# Designing a minibinder for a Caldilineaceae monooxygenase

The target is an antibiotic biosynthesis monooxygenase from a Caldilineaceae bacterium.

Target sequence: MTHARFVYVHLQPDKIDNAIALFRHTILPATQEQTGFQGARLLVDRTSAQGVIVTLWESEAAMHATEASGYLGEQLAKLGELFSAPPTRAAYELAISV

Starting minibinder: EEEEEEEKEFSDEEIEELIKEFKKLLEKKLDPGSLKLYVSVFKGIVKNVKDEEEIKEALYEFKGYFKKFGGMSEEEAENIIKKLLKVVAKQ

Predicted structure:
């Protein structure tokens, strides 16, 4: 069953575009190679400098494998110097998609 | 509420020493991926502000994360933060 991981990020206000570029050019290409990856979204609020990284996985097991392997931590670390606080996360079953 | 800042600003060398101590204290507590993430975030914060009071505020924010996501007790997290605060005070 498809699962979604939401990673809530706190960006330094002057680093929003840098984070978007790094996500587009470095993080997404690597994440697309992970087993079970089904899609991603990066959402940003430029006023608050808050963002959400959404990734979709073909199963809960595929999603958790990226956490257990250390892959998630390593990818987030690439953005880490652009953050103003440690990120948080939540996971959900994808019950409806259009 | 506006915080009153300390006059002390850290040199680049003092900041690097603080980052190394942060990594050292956490490397046996966190998995490698979480360690890299937390070190990277801390590095970004302290290199941008270098102000003692803002660094202390960041350390207390990390304490919450050590407990909630790092699997540490209040006592473990507080002990780590106290050690880092001593490094800050020595600078």
């Amino acid at each position: 069953m498809t699962h979604a991981r939401f990673v809530y990020v706190h960006l330094q206000p002057d680093k929003i575009d840098n984070a978007i570029a790094l996500f587009r050019h470095t993080i997404l290409p690597a994440t697309q190679e992970q087993t079970g990856f089904q899609g991603a979204r990066l959402l940003v609020d430029r006023t608050s400098a808050q963002g959400v990284i959404v990734t979709l996985w073909e199963s809960e097991a595929a999603m958790h494998a990226t956490e257990a392997s250390g892959y998630l931590g390593e990818q987030l670390a690439k953005l880490g110097e652009l953050f103003s606080a440690p990120p948080t996360r939540a996971a959900y079953e994808l019950a409806i998609s259009v | 509420e506006e915080e009153e800042e300390e006059e002390k600003e850290f040199s680049d060398e003092e900041i690097e020493e603080l980052i190394k101590e942060f990594k050292k204290l956490l490397e046996k507590k966190l998995d490698p991926g979480s360690l890299k993430l937390y070190v990277s975030v801390f590095k970004g914060i302290v290199k941008n502000v270098k102000d003692e009071e803002e660094i202390k505020e960041a350390l207390y924010e990390f304490k919450g994360y050590f407990k909630k996501f790092g699997g540490m007790s209040e006592e473990e997290a507080e002990n780590i933060i106290k050690k880092l605060l001593k490094v800050v005070a020595k600078q």

Every structure and outcome here comes from prediction, and none has been measured.

## Around the target's Glu81 and Pro86

What does serine do in place of the binder's Gly44? This glycine, in helix 2, only grazes the target's Gln12 and Glu81. With serine, predicted binding is weaker. Ser44 hydrogen-bonds to Gln12 and the Glu81 backbone, but the binder's Lys43 stops resting against Glu81. The new bonds may not repay that disturbance, so the starting design remains the parent sequence, the one each step builds on and is compared with.

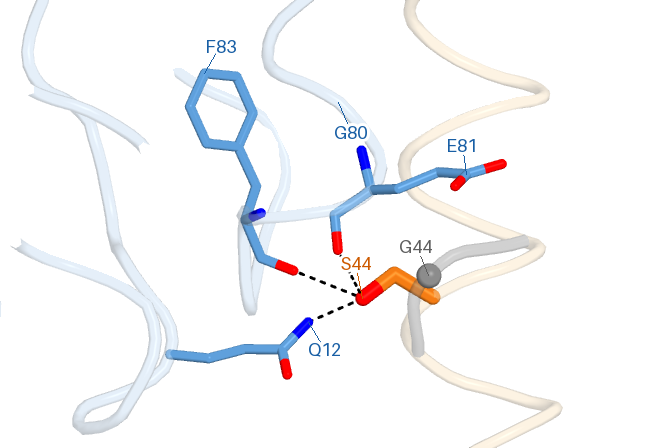
Serine in place of Gly44 near Gln12, Gly80, Glu81 and Phe83, with the old residue gray, the new one orange and the target blue. Each close-up shows one of several predicted models, with close polar atoms joined by dashes; a bond that most other predictions lack is treated as absent in the text.

Can leucine stand in for the binder's Phe62, which lies against the target's Pro86 from helix 3? Predicted affinity falls sharply, and the binder cannot be placed reliably. Proline often stacks well on aromatic rings, and leucine probably lacks the flat face this contact needs.

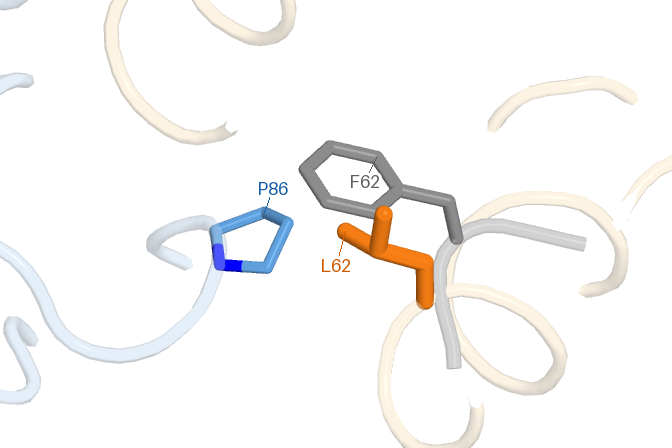
Leucine in place of Phe62, beside the target's Pro86.

What about methionine in place of the binder's Gly33, phenylalanine in place of Leu37 and tyrosine in place of Phe69? Gly33 skims the target's Gly70, Gly73 and Glu74, Leu37 nestles against Leu76, Ala77 and Pro87, and Phe69 touches Thr88. The variant ranks far worse, with no trustworthy placement. All three mutations add bulk, so crowding is plausible, but this step cannot separate their effects.

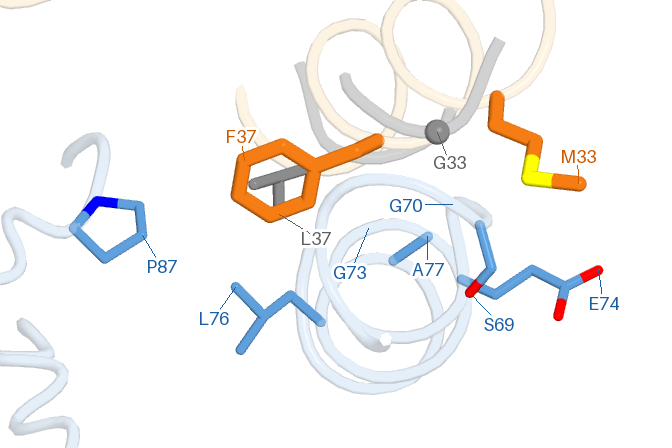
Phenylalanine in place of Leu37 and methionine in place of Gly33, near the target's Gly70, Gly73, Glu74, Leu76, Ala77 and Pro87.

How does tyrosine fare in place of the binder's Phe62, the ring against the target's Pro86? It ranks worse. Tyr62 keeps that contact, and the binder's Gly44 gains a backbone hydrogen bond to the target's Gln12, but its Phe69 leaves Thr88. The extra hydroxyl may nudge helix 3 into a poorer position.

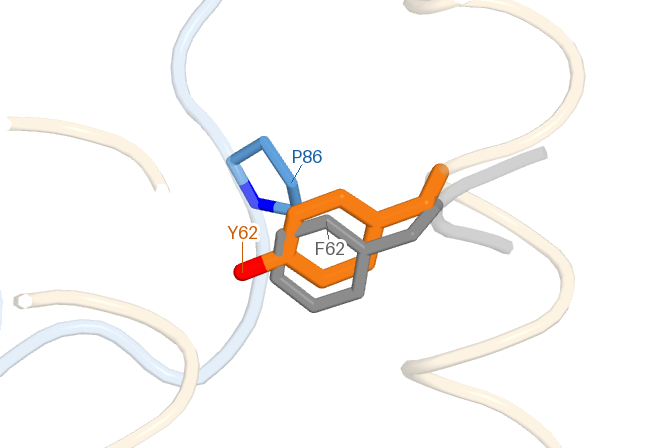
Tyrosine in place of Phe62, next to the target's Pro86.

## Along the target's helix and the loop beyond it

Suppose the binder takes tyrosine in place of both Gly33 and Lys36, and serine in place of Asn48? Gly33 lightly brushes the target's helix, Lys36 forms a salt bridge with Glu74, and Asn48 hydrogen-bonds to Gln12. Predicted affinity falls. Tyr33 meets Gly70 and Glu74, and Tyr36 meets Ala77, but the salt bridge is gone and Ser48 scarcely reaches Gln12. The binder's Leu37 and Ser40 also lose, respectively, a contact and a backbone hydrogen bond with Ala77. The new ring contacts seem a poor exchange.

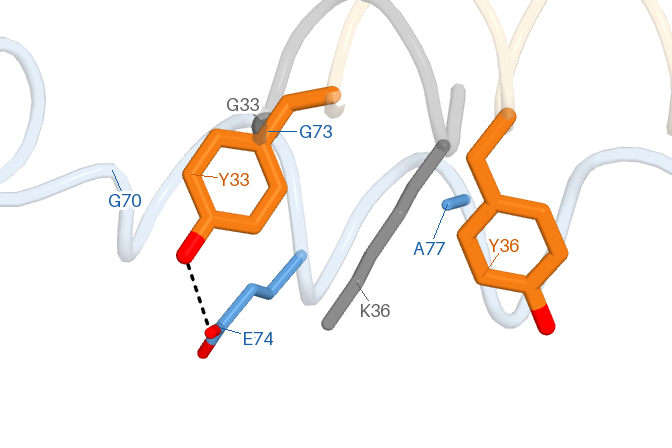
Tyrosines in place of Gly33 and Lys36, facing the target's Gly70, Gly73, Glu74 and Ala77.

What happens with serine in place of the binder's Leu37, which sits among the target's Leu76, Ala77 and Pro87? Predicted binding is much weaker, and no dependable complex emerges. A short, polar side chain probably leaves this oily patch uncovered.

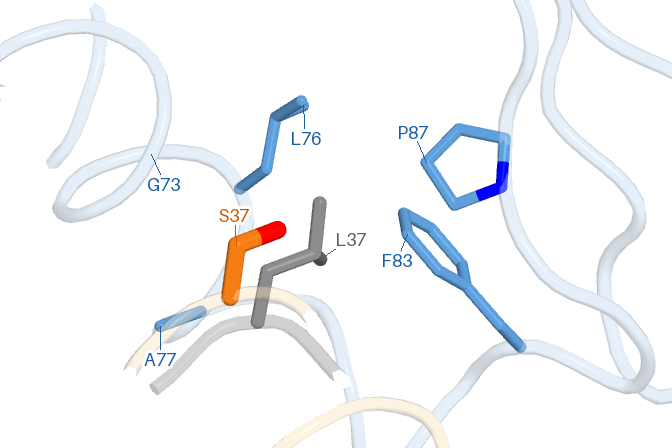
Serine in place of Leu37, with the target's Gly73, Leu76, Ala77, Phe83 and Pro87.

Does histidine suit the spot where the binder's Phe62 meets the target's Pro86? The design ranks worse, and its position on the target is uncertain. Histidine is flat but smaller and more polar. Together with leucine and tyrosine, it suggests a preference for a ring that is wholly nonpolar.

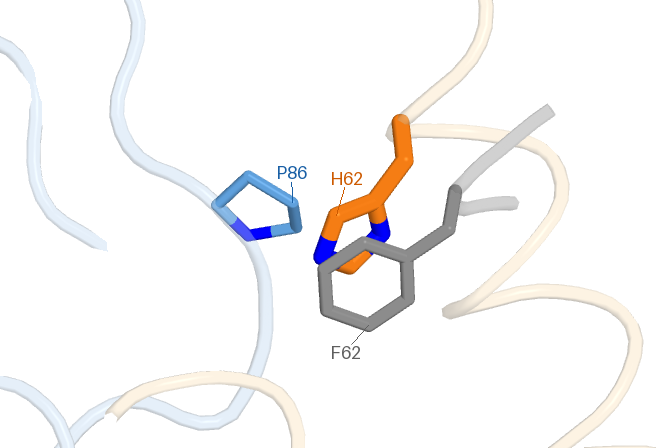
Histidine in place of Phe62, beside the target's Pro86.

How about tryptophan in place of the binder's Val41? From helix 2, the valine touches the target's Gly80, Phe83, Ala85 and Pro86. Predicted affinity drops steeply, and the model finds no convincing arrangement. Where valine already sits so close to the target, a double ring is likely too large.

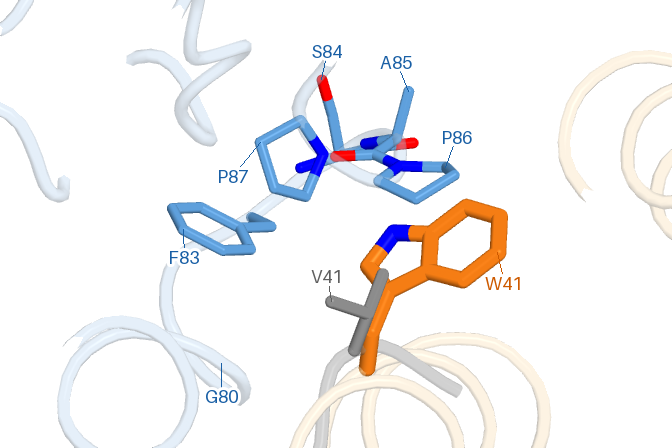
Tryptophan in place of Val41, near the target's Gly80 and Phe83 through Pro87.

What does phenylalanine in place of the binder's Leu37 do alone, where leucine contacts the target's Leu76, Ala77 and Pro87? It ranks far worse, without a reliable placement. This mutation could therefore account for the earlier triple that contained it, though that does not clear the other two. The rigid ring may be the wrong shape for the patch.

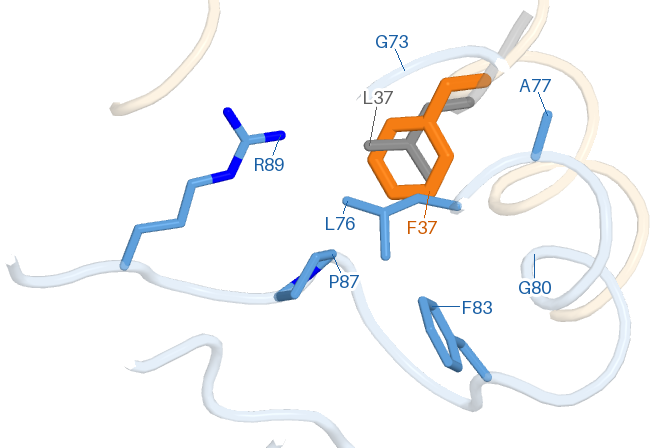
Phenylalanine in place of Leu37, near the target's Gly73, Leu76, Ala77, Phe83 and Pro87.

And alanine in place of the binder's Val41, against the target's Gly80, Phe83, Ala85 and Pro86? Predicted binding weakens. Ala41 makes only glancing contact with Gly80 and Phe83, and small gains by neighboring binder residues do not compensate. With alanine apparently underfilling the space and tryptophan overfilling it, valine looks well sized. The parent sequence is still the starting design.

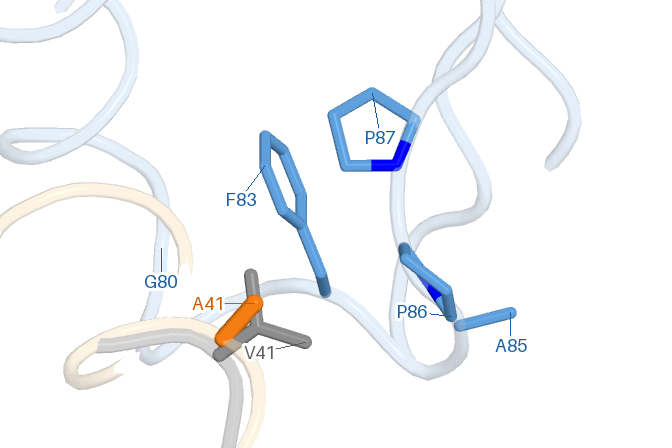
Alanine in place of Val41, with the target's Gly80, Phe83, Ala85, Pro86 and Pro87.

## Between the target's Leu76 and Arg89

What comes of aspartate in place of the binder's Ser34, tryptophan in place of Tyr38 and leucine in place of Phe66? The first two lie in helix 2 and the third in helix 3, and none has a lasting contact with the target. Predicted binding is stronger, and all three mutations enter the parent sequence. Asp34 forms a salt bridge with the target's Arg89, while Trp38 and the binder's Phe69 both reach Pro86. Leu66 stays off the interface. Charge pairing and fuller cover of the proline are plausible reasons, but no single mutation can claim the gain.

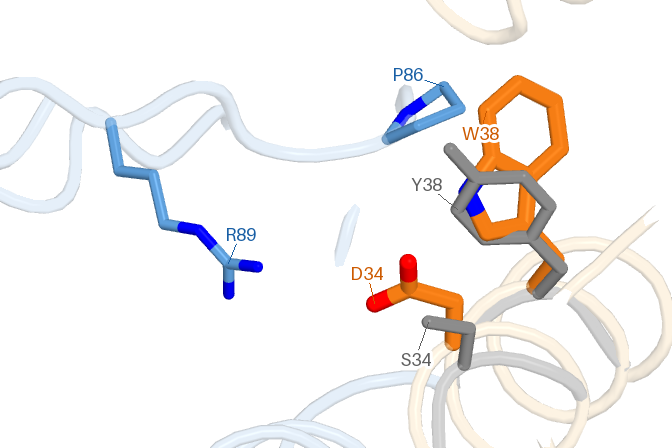
Tryptophan in place of Tyr38 and aspartate in place of Ser34, with the target's Pro86 and Arg89.

What if the binder now has glutamate in place of Asp34 and phenylalanine in place of both Leu37 and Trp38? Asp34 pairs with the target's Arg89, Leu37 touches Leu76, Ala77, Phe83 and Pro87, and Trp38 covers Pro86. Predicted affinity plunges, and the complex is no longer well defined. Phe37 is the leading suspect, given its result alone, so little can be concluded about the other two.

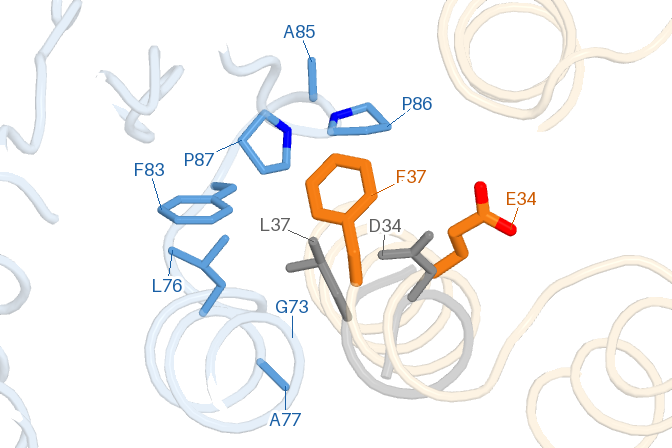
Phenylalanine in place of Leu37 and glutamate in place of Asp34, laid onto the earlier design's pose near the target's Leu76, Ala77, Phe83 and Pro87.

How does isoleucine compare in place of the binder's Leu37, amid the target's Leu76, Ala77, Phe83 and Pro87? It ranks better and joins the parent sequence. Ile37 keeps Leu76 and Pro87, picks up Gly73, and lets go of Ala77 and Phe83. Isoleucine is the same size as leucine but branches nearer the backbone, so the benefit probably comes from shape.

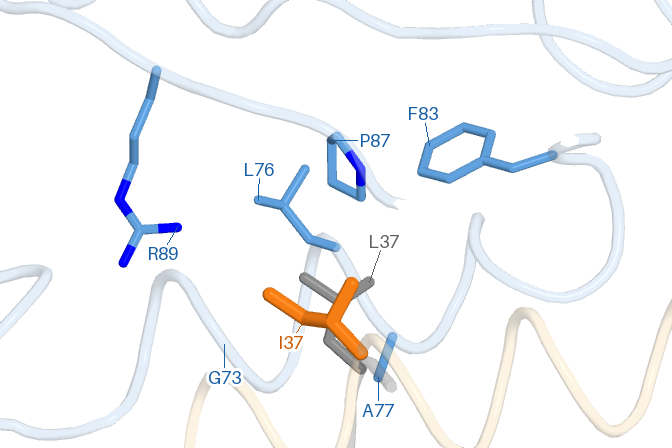
Isoleucine in place of Leu37, with the target's Gly73, Leu76, Ala77, Phe83, Pro87 and Arg89.

What follows from tryptophan in place of the binder's Ile37, which contacts the target's Gly73, Leu76 and Pro87? Predicted binding is weaker. Trp37 keeps those partners and adds Ala77 and Pro86, but the salt bridge from the binder's Asp34 to Arg89 disappears. The ring may fit only by shifting its neighbors. The contacts do not explain why it finds a placement when the smaller phenylalanine, in earlier parent sequences, does not.

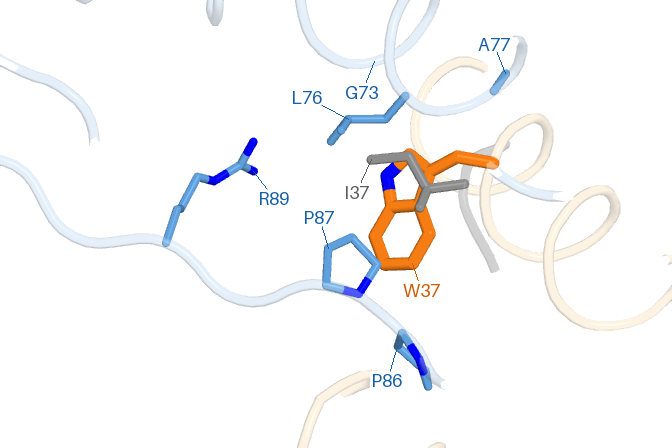
Tryptophan in place of Ile37, near the target's Gly73, Leu76, Ala77, Pro86, Pro87 and Arg89.

## The target's strand and the edges of the site

What about tryptophan in place of the binder's Phe69, which leans from helix 3 onto Thr88 in the target's strand? Predicted affinity rises, and the parent sequence takes on Trp69. The new side chain spans Pro86 and Thr88. Its broader ring probably bridges the two more steadily and shields more surface from water.

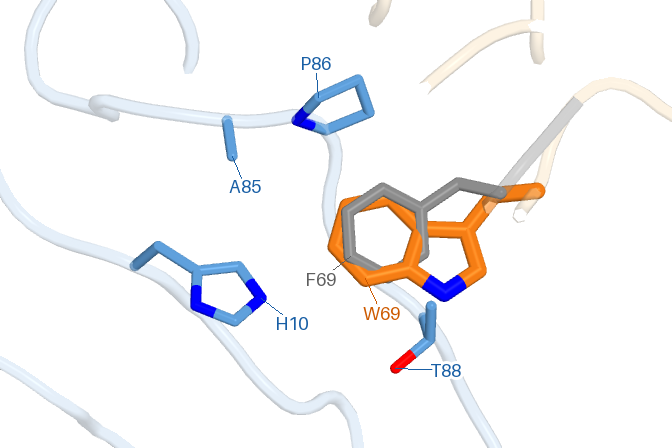
Tryptophan in place of Phe69, with the target's His10, Ala85, Pro86 and Thr88.

Does it matter if the binder has lysine in place of Glu75, a helix 4 residue with no regular target contact? Predicted binding is essentially unchanged, and the parent sequence keeps glutamate. Lys75 does not engage the target either, so the charge reversal is presumably too remote to count.

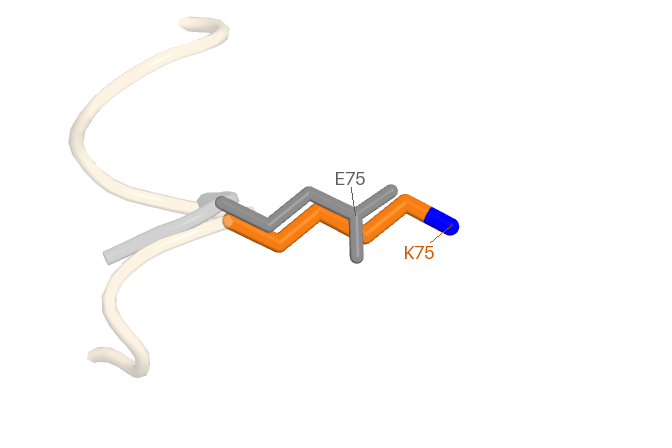
Lysine in place of Glu75, with no target residue close enough to draw.

How does the binder respond to leucine in place of Ile37, tyrosine in place of Lys47 and phenylalanine in place of Tyr65? Ile37 touches the target's Gly73, Leu76 and Pro87, Lys47 forms a salt bridge with Glu81, and Tyr65 lies over Ala85 and Pro86. The variant ranks far worse. Leu37 regains Ala77, Tyr47 finds no stable partner, and Phe65 trades Ala85 for Thr88. The binder's Trp69 slides from Pro86 toward Pro87 and Arg89, its Val41 loses Ala85, and its Asp34 parts from Arg89. Losing the salt bridges at both ends of the site likely hurts, and leucine has already ranked below isoleucine, but each mutation's share is unknown.

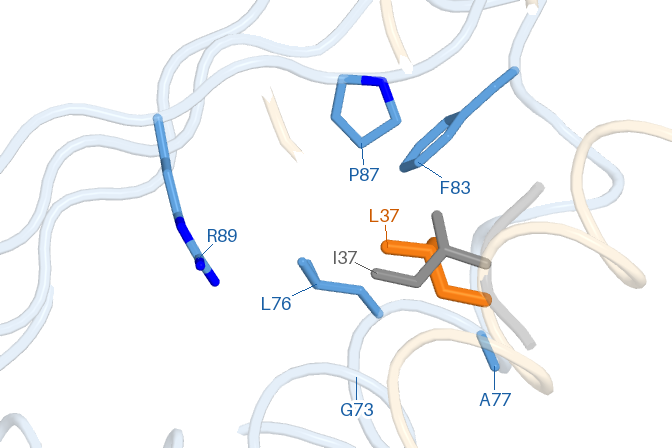
Leucine in place of Ile37, with the target's Gly73, Leu76, Ala77, Phe83, Pro87 and Arg89.

## The whole interface

The best design carries Asp34, Ile37, Trp38, Leu66 and Trp69. It ranks far better than the starting design, and its interface is predicted with confidence.

Final minibinder: EEEEEEEKEFSDEEIEELIKEFKKLLEKKLDPGDLKIWVSVFKGIVKNVKDEEEIKEALYEFKGYLKKWGGMSEEEAENIIKKLLKVVAKQ

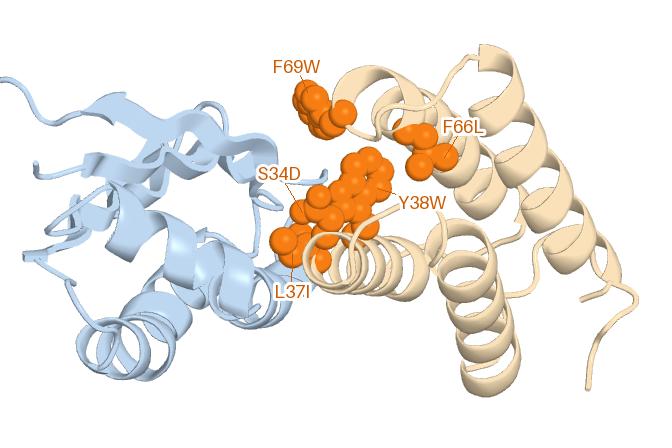
The final complex, with the target pale blue, the binder pale orange and the side chains that differ from the start as orange spheres.

The predictions favor a closely fitted nonpolar center on the binder's helix 2. Position 37 does best with isoleucine, against the target's Gly73, Leu76 and Pro87. Position 41 suits valine, against Gly80, Phe83, Ala85 and Pro86. Next to these, the binder's Ser40 hydrogen-bonds to the target's backbone at Ala77 and Glu81, and its Ile45 rests on Ser84.

Around the target's Pro86, the models favor aromatic rings: the binder's Trp38, Tyr65 and Trp69, the last also reaching Thr88. Phenylalanine remains the preferred residue at binder position 62, although it has no steady target contact in the final model. At the edges, the favored design pairs opposite charges, with its Asp34 at the target's Arg89 and its Lys43 and Lys47 at Glu81. Of these rings and charges, only Phe62 and Trp69 are supported by single mutations.

The predictions argue against serine or aromatic rings at binder position 37, alanine or tryptophan at 41, serine at 44, and leucine, tyrosine or histidine at 62. They also disfavor adding contacts at the cost of the salt bridges, since several variants that reach new parts of the target still rank worse.